The target is a DUF1905 domain-containing protein from unclassified Armatimonadota, and the binder is an antibody Fv with a heavy chain (HC) and a light chain (LC), each numbered sequentially.

Target sequence: MEIPFEAVAFEWRGPAPFLFARLPEEAAAQVRAVARELSYGWGCITCTVTVGDTTVKTSLMPKDGGYLVPLKVDLQRAENLTVDSVVVGTVRLGSG

Starting design, the first reference: VH: EVQLQESGPSLVKPSQTLSLTCSVTGDSVTSGFRNWIRKFPGNKLEYMGYINEFGFTYYNPSLKSRISITRDTSKNQYYLQLNSVTTEDTATYYCARGEPHGALTYWGQGTTLTVSS VL: DVLMTQTPLSLPVSLGDQASISCRSSQSLLSKDVYSSLEWYLQKPGQSPKLLIYKVSNRFSGVPDRFSGSGSGTDFTLKISRVEAEDLGVYYCFQVNINSATFGAGTKLELK

Computed backbone of the complex, before any changes:
Amino acid sequence: MEIPFEAVAFEWRGPAPFLFARLPEEAAAQVRAVARELSYGWGCITCTVTVGDTTVKTSLMPKDGGYLVPLKVDLQRAENLTVDSVVVGTVRLGSG
Amino acid sequence: EVQLQESGPSLVKPSQTLSLTCSVTGDSVTSGFRNWIRKFPGNKLEYMGYINEFGFTYYNPSLKSRISITRDTSKNQYYLQLNSVTTEDTATYYCARGEPHGALTYWGQGTTLTVSS
Amino acid sequence: DVLMTQTPLSLPVSLGDQASISCRSSQSLLSKDVYSSLEWYLQKPGQSPKLLIYKVSNRFSGVPDRFSGSGSGTDFTLKISRVEAEDLGVYYCFQVNINSATFGAGTKLELK
């Protein structure tokens, strides 16, 4: 299952800063439709994320009724992502 | 050979802040979910909260106004802070590594902390 | 809040007995909005708790096959087919979902 998205990168400034993109509601709704089949416990969903030519394995993080996409350092470097970057990508679920 | 070890004071006075450290070896503190659990006198366990690999936290609602979980990647440690303690916070405190589905697969030995005048 | 009620609180046994421990949740652990992980832990005297069962019925690595978990909805059971001396201690059920994590009060398995 492949879900395209576009979102603005932001930094979570908790105890360990990390770069994220929040799935827009259209994408989040598609994730919720399959969430019970793909997650349990804390609700994280294993996925792959593709931005430009770079694909990484990660997990969608449930937050405030939606999902956050962690933008790992190797993805950041390969695609030159920083705070306020517009991230255009695809999340792939259920392949693993 | 993942190992977790709790450390901190064994005695704290009421109204003070409890501060504990979990030192991690054989694993990165940014791997998995990093949890705190406590056991009260009488053998009741309470799940306190976590910090995950991305720095998000979950706190037990009963503690939410008082608890903070943080980490220091350079020291490979994570921390528990519990504010405004009372004698009801007397317990053995455990750190544990868990999976995204909750399974607490590695536990520290525990450290007993007494809250007393 | 999800409450987990364990029964019995104390379970005296003889070695070789079958033992059965019940855990009941105040809410269904499998609903349209909640998929809890239901787990069992053993704490032996002088040790930290150890994971036995996760996702209701899956034995963790190294756990003997005399331990089995079952249940659904609100009712869950841990069974020990033949109690051995190393099985004595306090057993806890544990549920975790996106909004909560709750231990049961514990069941002390002890010799008669």

Every structure and every effect on binding described here is computed, not measured.

What happens when LC serine 37 is changed to leucine? Ser37 sits in CDR-L1, where in the reference it only grazes the target's Tyr40 and Gly41.

The replacement is predicted to be harmful, so the reference stays as it is. Leu37 has no position the model is sure of, which leaves its contacts uncertain. One plausible reading is that a bulky, greasy side chain fits poorly where a small polar one sat.

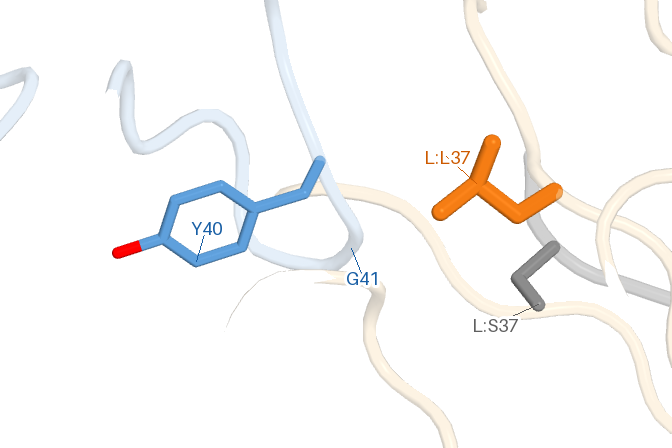
The old side chain is gray, the new one orange and the target's residues blue: LC serine 37 to leucine, with the target's Tyr40 and Gly41. The close-ups each come from a single predicted structure, whose polar contacts are dashed; the text counts only contacts that most of the models share.

Can HC isoleucine 51 become arginine? This CDR-H2 residue rests against the target's Pro15, a small contact between two nonpolar side chains.

Computed binding stays about level, and the reference is kept. Arg51 makes no lasting contact with the target, while the neighbouring HC Phe54 gains one with the target's Lys72. The contact with Pro15 probably contributes little in this design, since losing it costs almost nothing.

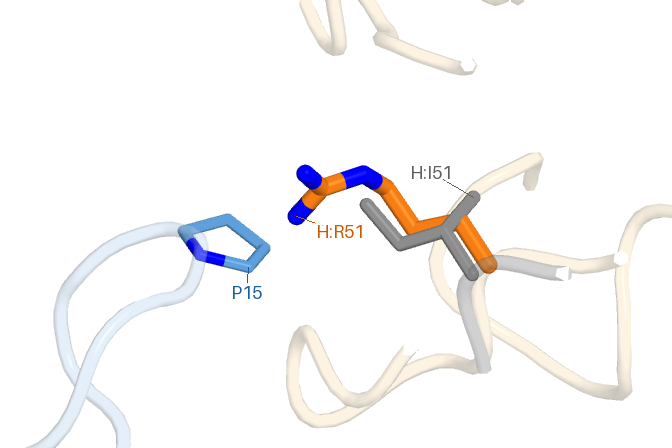
HC isoleucine 51 to arginine, with the target's Pro15.

What does LC asparagine 99 to tyrosine do? Asn99 belongs to CDR-L3 but has no steady contact with the target.

By the model, the new version is neither more nor less likely to bind, and the reference does not change. Tyr99 finds no steady contact either. An aromatic ring can only help directly if it reaches the target, which may be why nothing shifts.

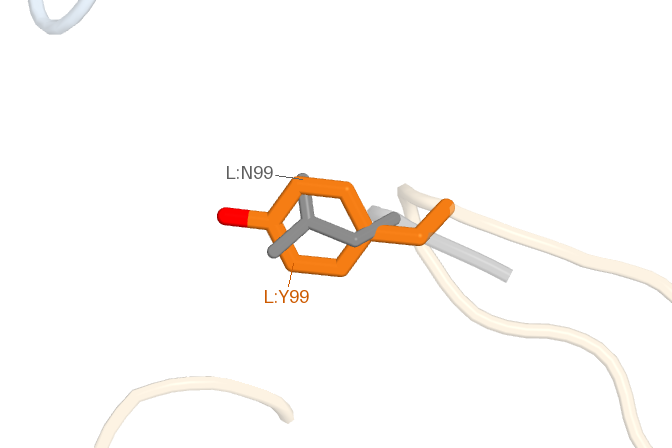
LC asparagine 99 to tyrosine, with no target residue close enough to be drawn.

And HC asparagine 52 to tryptophan? Asn52 is in CDR-H2, a short polar side chain that just brushes the target's Met61.

This replacement is expected to enhance affinity, and it is carried forward into a new reference. Trp52 lies against the target's Cys44, Ser59 and Met61. Nearby, HC Phe54 gives up Met61 and picks up Lys72. The likely reason is size and greasiness: a large aromatic side chain covers a mostly nonpolar surface that asparagine hardly touched.

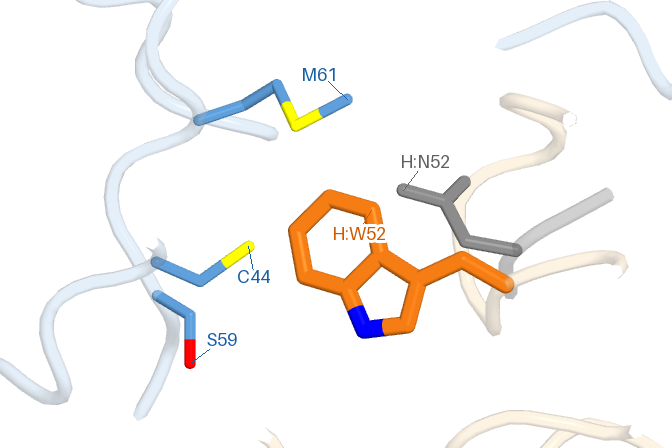
HC asparagine 52 to tryptophan, with the target's Cys44, Ser59 and Met61.

How does the design respond to HC phenylalanine 56 to leucine? Phe56, also in CDR-H2, sits among the target's Trp12, Phe20, Met61 and Leu68.

The model makes this version more likely to bind, and it becomes the reference. Leu56 keeps Trp12, Phe20 and Met61 but loses Leu68. Around it, HC Phe33 now meets Met61, HC Trp52 reaches Pro70, and HC Thr70 touches Pro15. Leucine is smaller yet still nonpolar, so it may preserve the greasy contact while letting its neighbours settle closer.

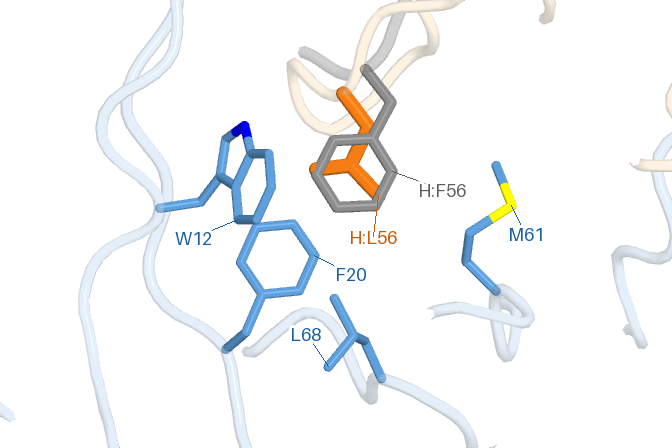
HC phenylalanine 56 to leucine, with the target's Trp12, Phe20, Met61 and Leu68.

What if three residues change together: HC tryptophan 52 to tyrosine, HC tyrosine 58 to arginine, and LC tyrosine 54 to tryptophan? In the reference, Trp52 covers the target's Cys44, Ser59, Met61 and Pro70. Tyr58, another CDR-H2 residue, lies on Trp42, and the framework residue LC Tyr54 merely skims Tyr40.

Computed binding goes down sharply, and the reference stands. Tyr52 holds on to Met61 alone, Arg58 hardly reaches Trp42, and LC Trp54 has no steady contact. HC Phe33 also loses Met61, and HC Thr57 and Thr70 both lose Pro15. Less nonpolar coverage probably explains much of the drop, but the three replacements cannot be judged separately.

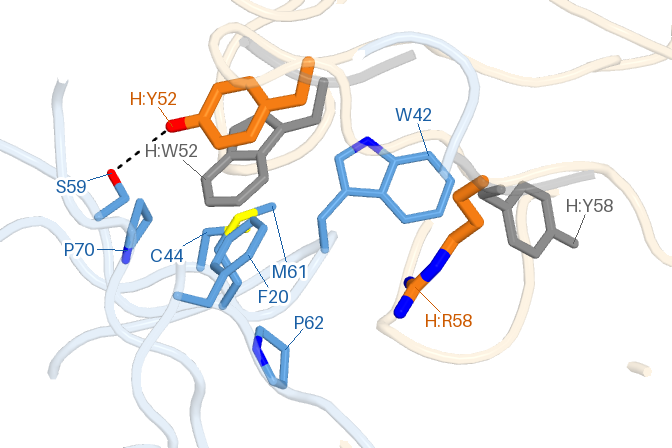
HC tryptophan 52 to tyrosine and HC tyrosine 58 to arginine, with the target's Phe20, Trp42, Cys44, Ser59, Met61, Pro62 and Pro70.

Would LC lysine 32 to tyrosine suit the target? Lys32 is in CDR-L1 and, in the current reference, has no steady contact with it.

The change is predicted to be severely harmful, and the reference is retained. Tyr32 cannot be placed with confidence. Because the old residue made no steady contact and the new one has no reliable position, the contacts do not explain the size of the loss.

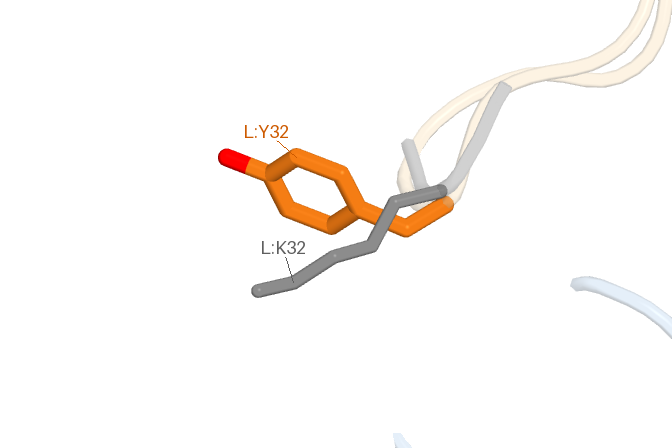
LC lysine 32 to tyrosine, the variant laid onto the earlier design's pose, with no target residue close enough to be drawn.

What about HC phenylalanine 54 to leucine? Phe54, in CDR-H2, is surrounded by the target's Phe18, Phe20, Pro70 and Lys72.

Affinity is expected to fall steeply, so the reference is unchanged. The model has no trustworthy placement for Leu54. Leucine is nonpolar too, so greasiness alone does not seem to be enough; the flat aromatic ring is probably what suits this cluster.

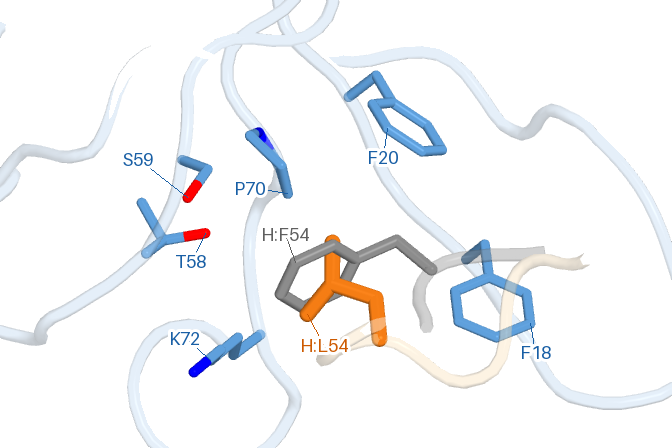
HC phenylalanine 54 to leucine, with the target's Phe18, Phe20, Thr58, Ser59, Pro70 and Lys72.

What follows from three LC replacements at once: aspartate 33 to asparagine, tyrosine 35 to proline, and isoleucine 98 to glutamate? Asp33, in CDR-L1, has no steady contact. Tyr35, in the same loop, shares a backbone-to-backbone hydrogen bond with the target's Gly41. Ile98, in CDR-L3, has a bond of the same kind with Gly41 and also touches Trp42 and Pro62.

Together they are predicted to be helpful, and all three enter the new reference. Asn33 hydrogen-bonds to Tyr67. Pro35 keeps the Gly41 bond and lies against Arg36 and Tyr40, while Glu98 keeps its Gly41 bond and Pro62 but not Trp42. LC Leu30 gains a hydrogen bond from its backbone to Arg36, and LC Val34 meets Ala35 and Ser39; HC Pro100 loses its backbone bond with Trp42. The fuller CDR-L1 contact may account for the gain, though this round cannot say which replacement matters.

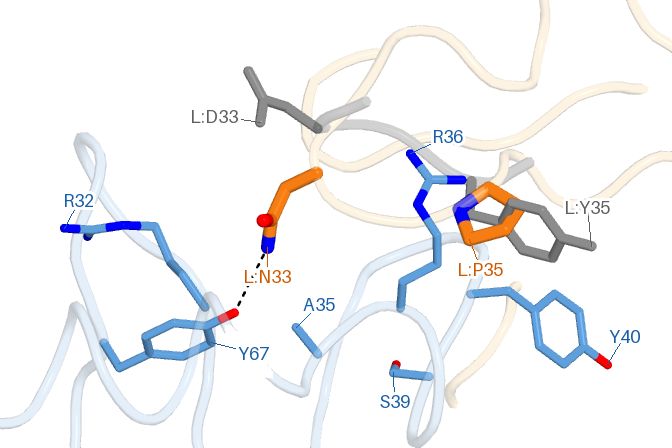
LC tyrosine 35 to proline and LC aspartate 33 to asparagine, with the target's Arg32, Ala35, Arg36, Ser39, Tyr40 and Tyr67.

Can LC glutamate 98 shrink to serine? Glu98 pairs with the target's Gly41 through its backbone and rests its side chain on Pro62.

By the model, the serine version is less likely to bind, and the reference holds. Ser98 keeps the backbone bond but loses Pro62, and LC Asn33 loses Tyr67. Serine is probably too short to cover the proline.

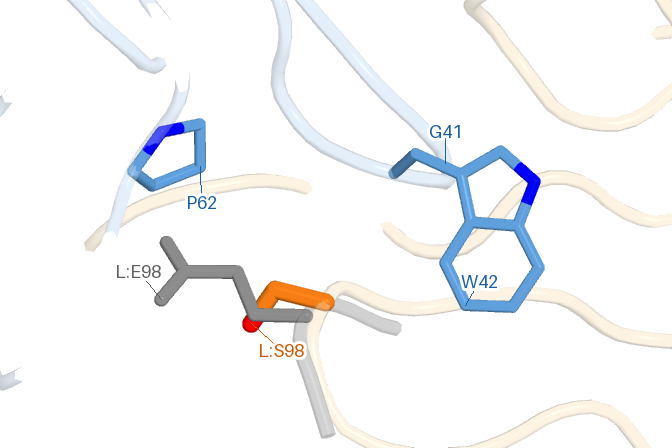
LC glutamate 98 to serine, with the target's Gly41, Trp42 and Pro62.

How does another trio fare: HC phenylalanine 54 to tryptophan, LC lysine 32 to methionine, and LC asparagine 97 to lysine? Phe54 still sits among the target's Phe18, Phe20, Pro70 and Lys72. Lys32 now offers a backbone hydrogen bond to Arg36, and Asn97, in CDR-L3, skims Gly41 and Trp42.

The combination is expected to reduce affinity greatly, and none of it is kept. Trp54 holds every old contact and adds Ser59, Met32 keeps the backbone bond, and Lys97 still only skims. Elsewhere, LC Asn33 loses Tyr67 and LC Pro35 loses Tyr40. These losses look small beside the outcome, so the contacts leave it largely unexplained, and no single replacement can be blamed.

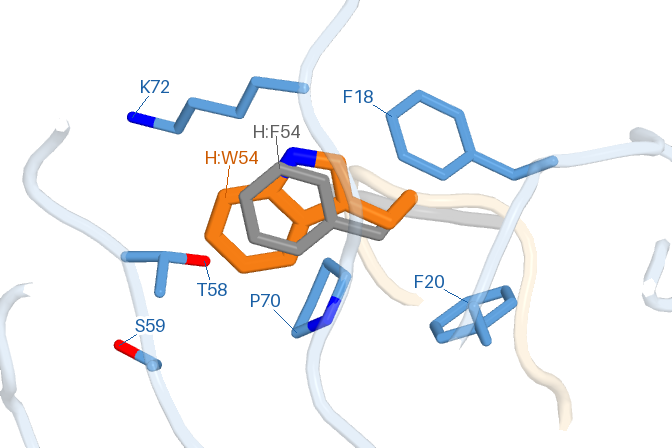
HC phenylalanine 54 to tryptophan, with the target's Phe18, Phe20, Thr58, Ser59, Pro70 and Lys72.

And LC glutamate 98 to valine? The starting point is again a backbone bond with the target's Gly41 and a side chain on Pro62.

The replacement is predicted to be harmless, with no real gain, so glutamate remains in the reference. Val98 keeps both contacts. The backbone bond to Arg36 passes from LC Leu30 to LC Ser31, while Asn33 loses Tyr67 and Val34 loses Ala35. Since a charged and a nonpolar side chain come out alike, reaching Pro62 probably matters more here than charge.

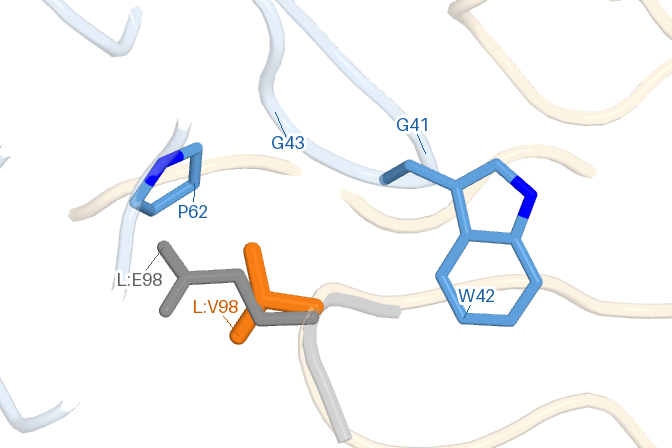
LC glutamate 98 to valine, with the target's Gly41, Trp42, Gly43 and Pro62.

What do three CDR-L1 replacements do together: LC leucine 30 to asparagine, lysine 32 to arginine, and serine 37 to isoleucine? Leu30 and Lys32 each give a backbone hydrogen bond to the target's Arg36, and Ser37 touches Tyr40.

Computed binding drops heavily, and the reference stays. Asn30 keeps its backbone bond, Arg32 only grazes Arg36, and Ile37 still touches Tyr40. Asn33 loses Tyr67, Val34 loses Ala35, and Pro35 loses Tyr40. The loop's weaker hold is a likely cause, but the replacements cannot be told apart.

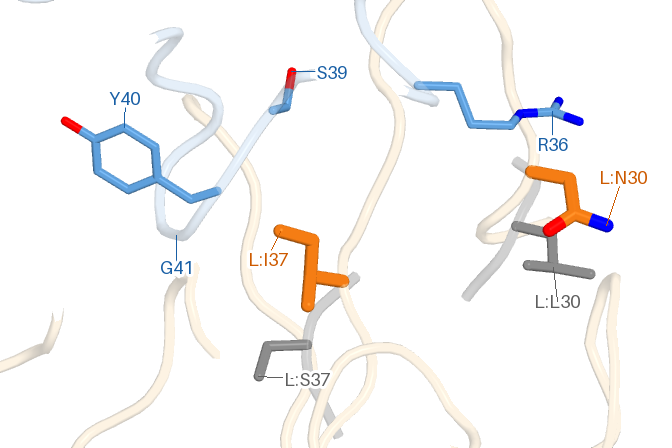
LC serine 37 to isoleucine and LC leucine 30 to asparagine, with the target's Arg36, Ser39, Tyr40 and Gly41.

Is LC serine 37 to threonine a gentler swap? Threonine keeps the hydroxyl and adds one methyl group, at a site where Ser37 touches the target's Tyr40.

It too is expected to reduce affinity, and serine stays. Thr37 merely brushes Gly41, and the Asn33–Tyr67 and Val34–Ala35 contacts disappear. Even modest extra bulk seems unwelcome here.

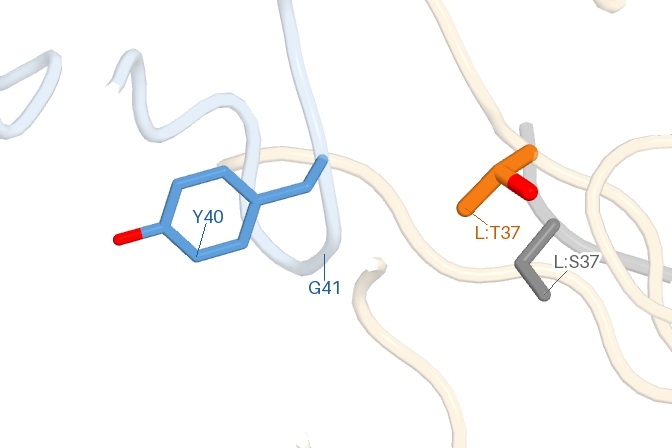
LC serine 37 to threonine, with the target's Tyr40 and Gly41.

Finally, what does HC isoleucine 51 to threonine do? In the present reference, Ile51 lightly touches the target's Pro15 and Ala16.

The model rates this version less likely to bind, and the reference is unchanged. Thr51 has no steady contact. Losing a nonpolar touch may contribute, but arginine lost its contact here at no cost in the starting design, so the contacts do not settle the matter.

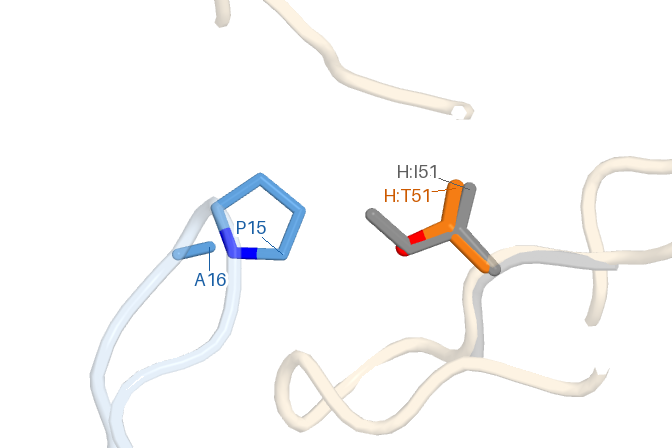
HC isoleucine 51 to threonine, with the target's Pro15 and Ala16.

The overall best is therefore the reference reached with LC Asn33, Pro35 and Glu98, on top of HC Trp52 and Leu56. It is predicted to bind far better than the starting design, with moderate confidence in its modelled interface.

Final design: VH: EVQLQESGPSLVKPSQTLSLTCSVTGDSVTSGFRNWIRKFPGNKLEYMGYIWEFGLTYYNPSLKSRISITRDTSKNQYYLQLNSVTTEDTATYYCARGEPHGALTYWGQGTTLTVSS VL: DVLMTQTPLSLPVSLGDQASISCRSSQSLLSKNVPSSLEWYLQKPGQSPKLLIYKVSNRFSGVPDRFSGSGSGTDFTLKISRVEAEDLGVYYCFQVNENSATFGAGTKLELK

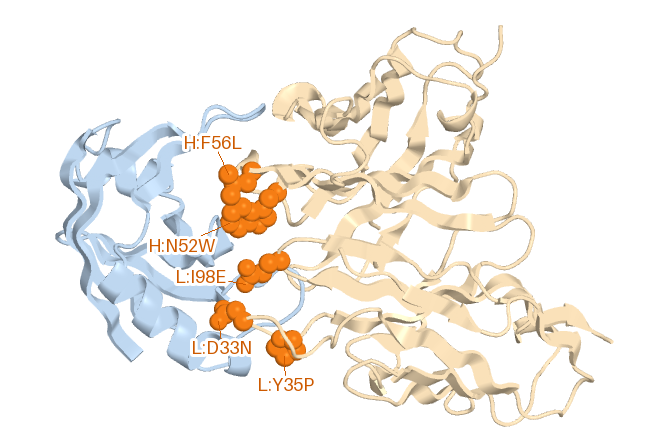
The whole final complex, with the target pale blue, the binder pale orange, and the side chains that differ from the start as orange spheres.

So what does this target want from a binder? The predictions favor a greasy, well-shaped CDR-H2 against its nonpolar patch. HC 54 should stay phenylalanine, among Phe18, Phe20 and Pro70: leucine fails badly, and tryptophan appears only in a failed combination. HC 52 favors a large aromatic, with tryptophan clearly ahead of asparagine; tyrosine is doubtful, having been tried only alongside other changes. HC 56 favors leucine over phenylalanine beside Trp12, Phe20 and Met61.

On the light chain, position 98 needs a side chain that reaches Pro62, and glutamate or valine will do where serine falls short. Position 37 favors small serine: threonine and leucine both lower predicted binding, and isoleucine does no better in its combination. Lysine is the safest choice at 32, though why tyrosine is so costly remains unclear. Asn33 and Pro35 arrived together with Glu98, so their separate worth is unknown; the Asn33–Tyr67 bond can vanish without a predicted penalty, as the valine round shows. Above all, avoid trimming the CDR-H2 contacts or adding bulk at LC 37.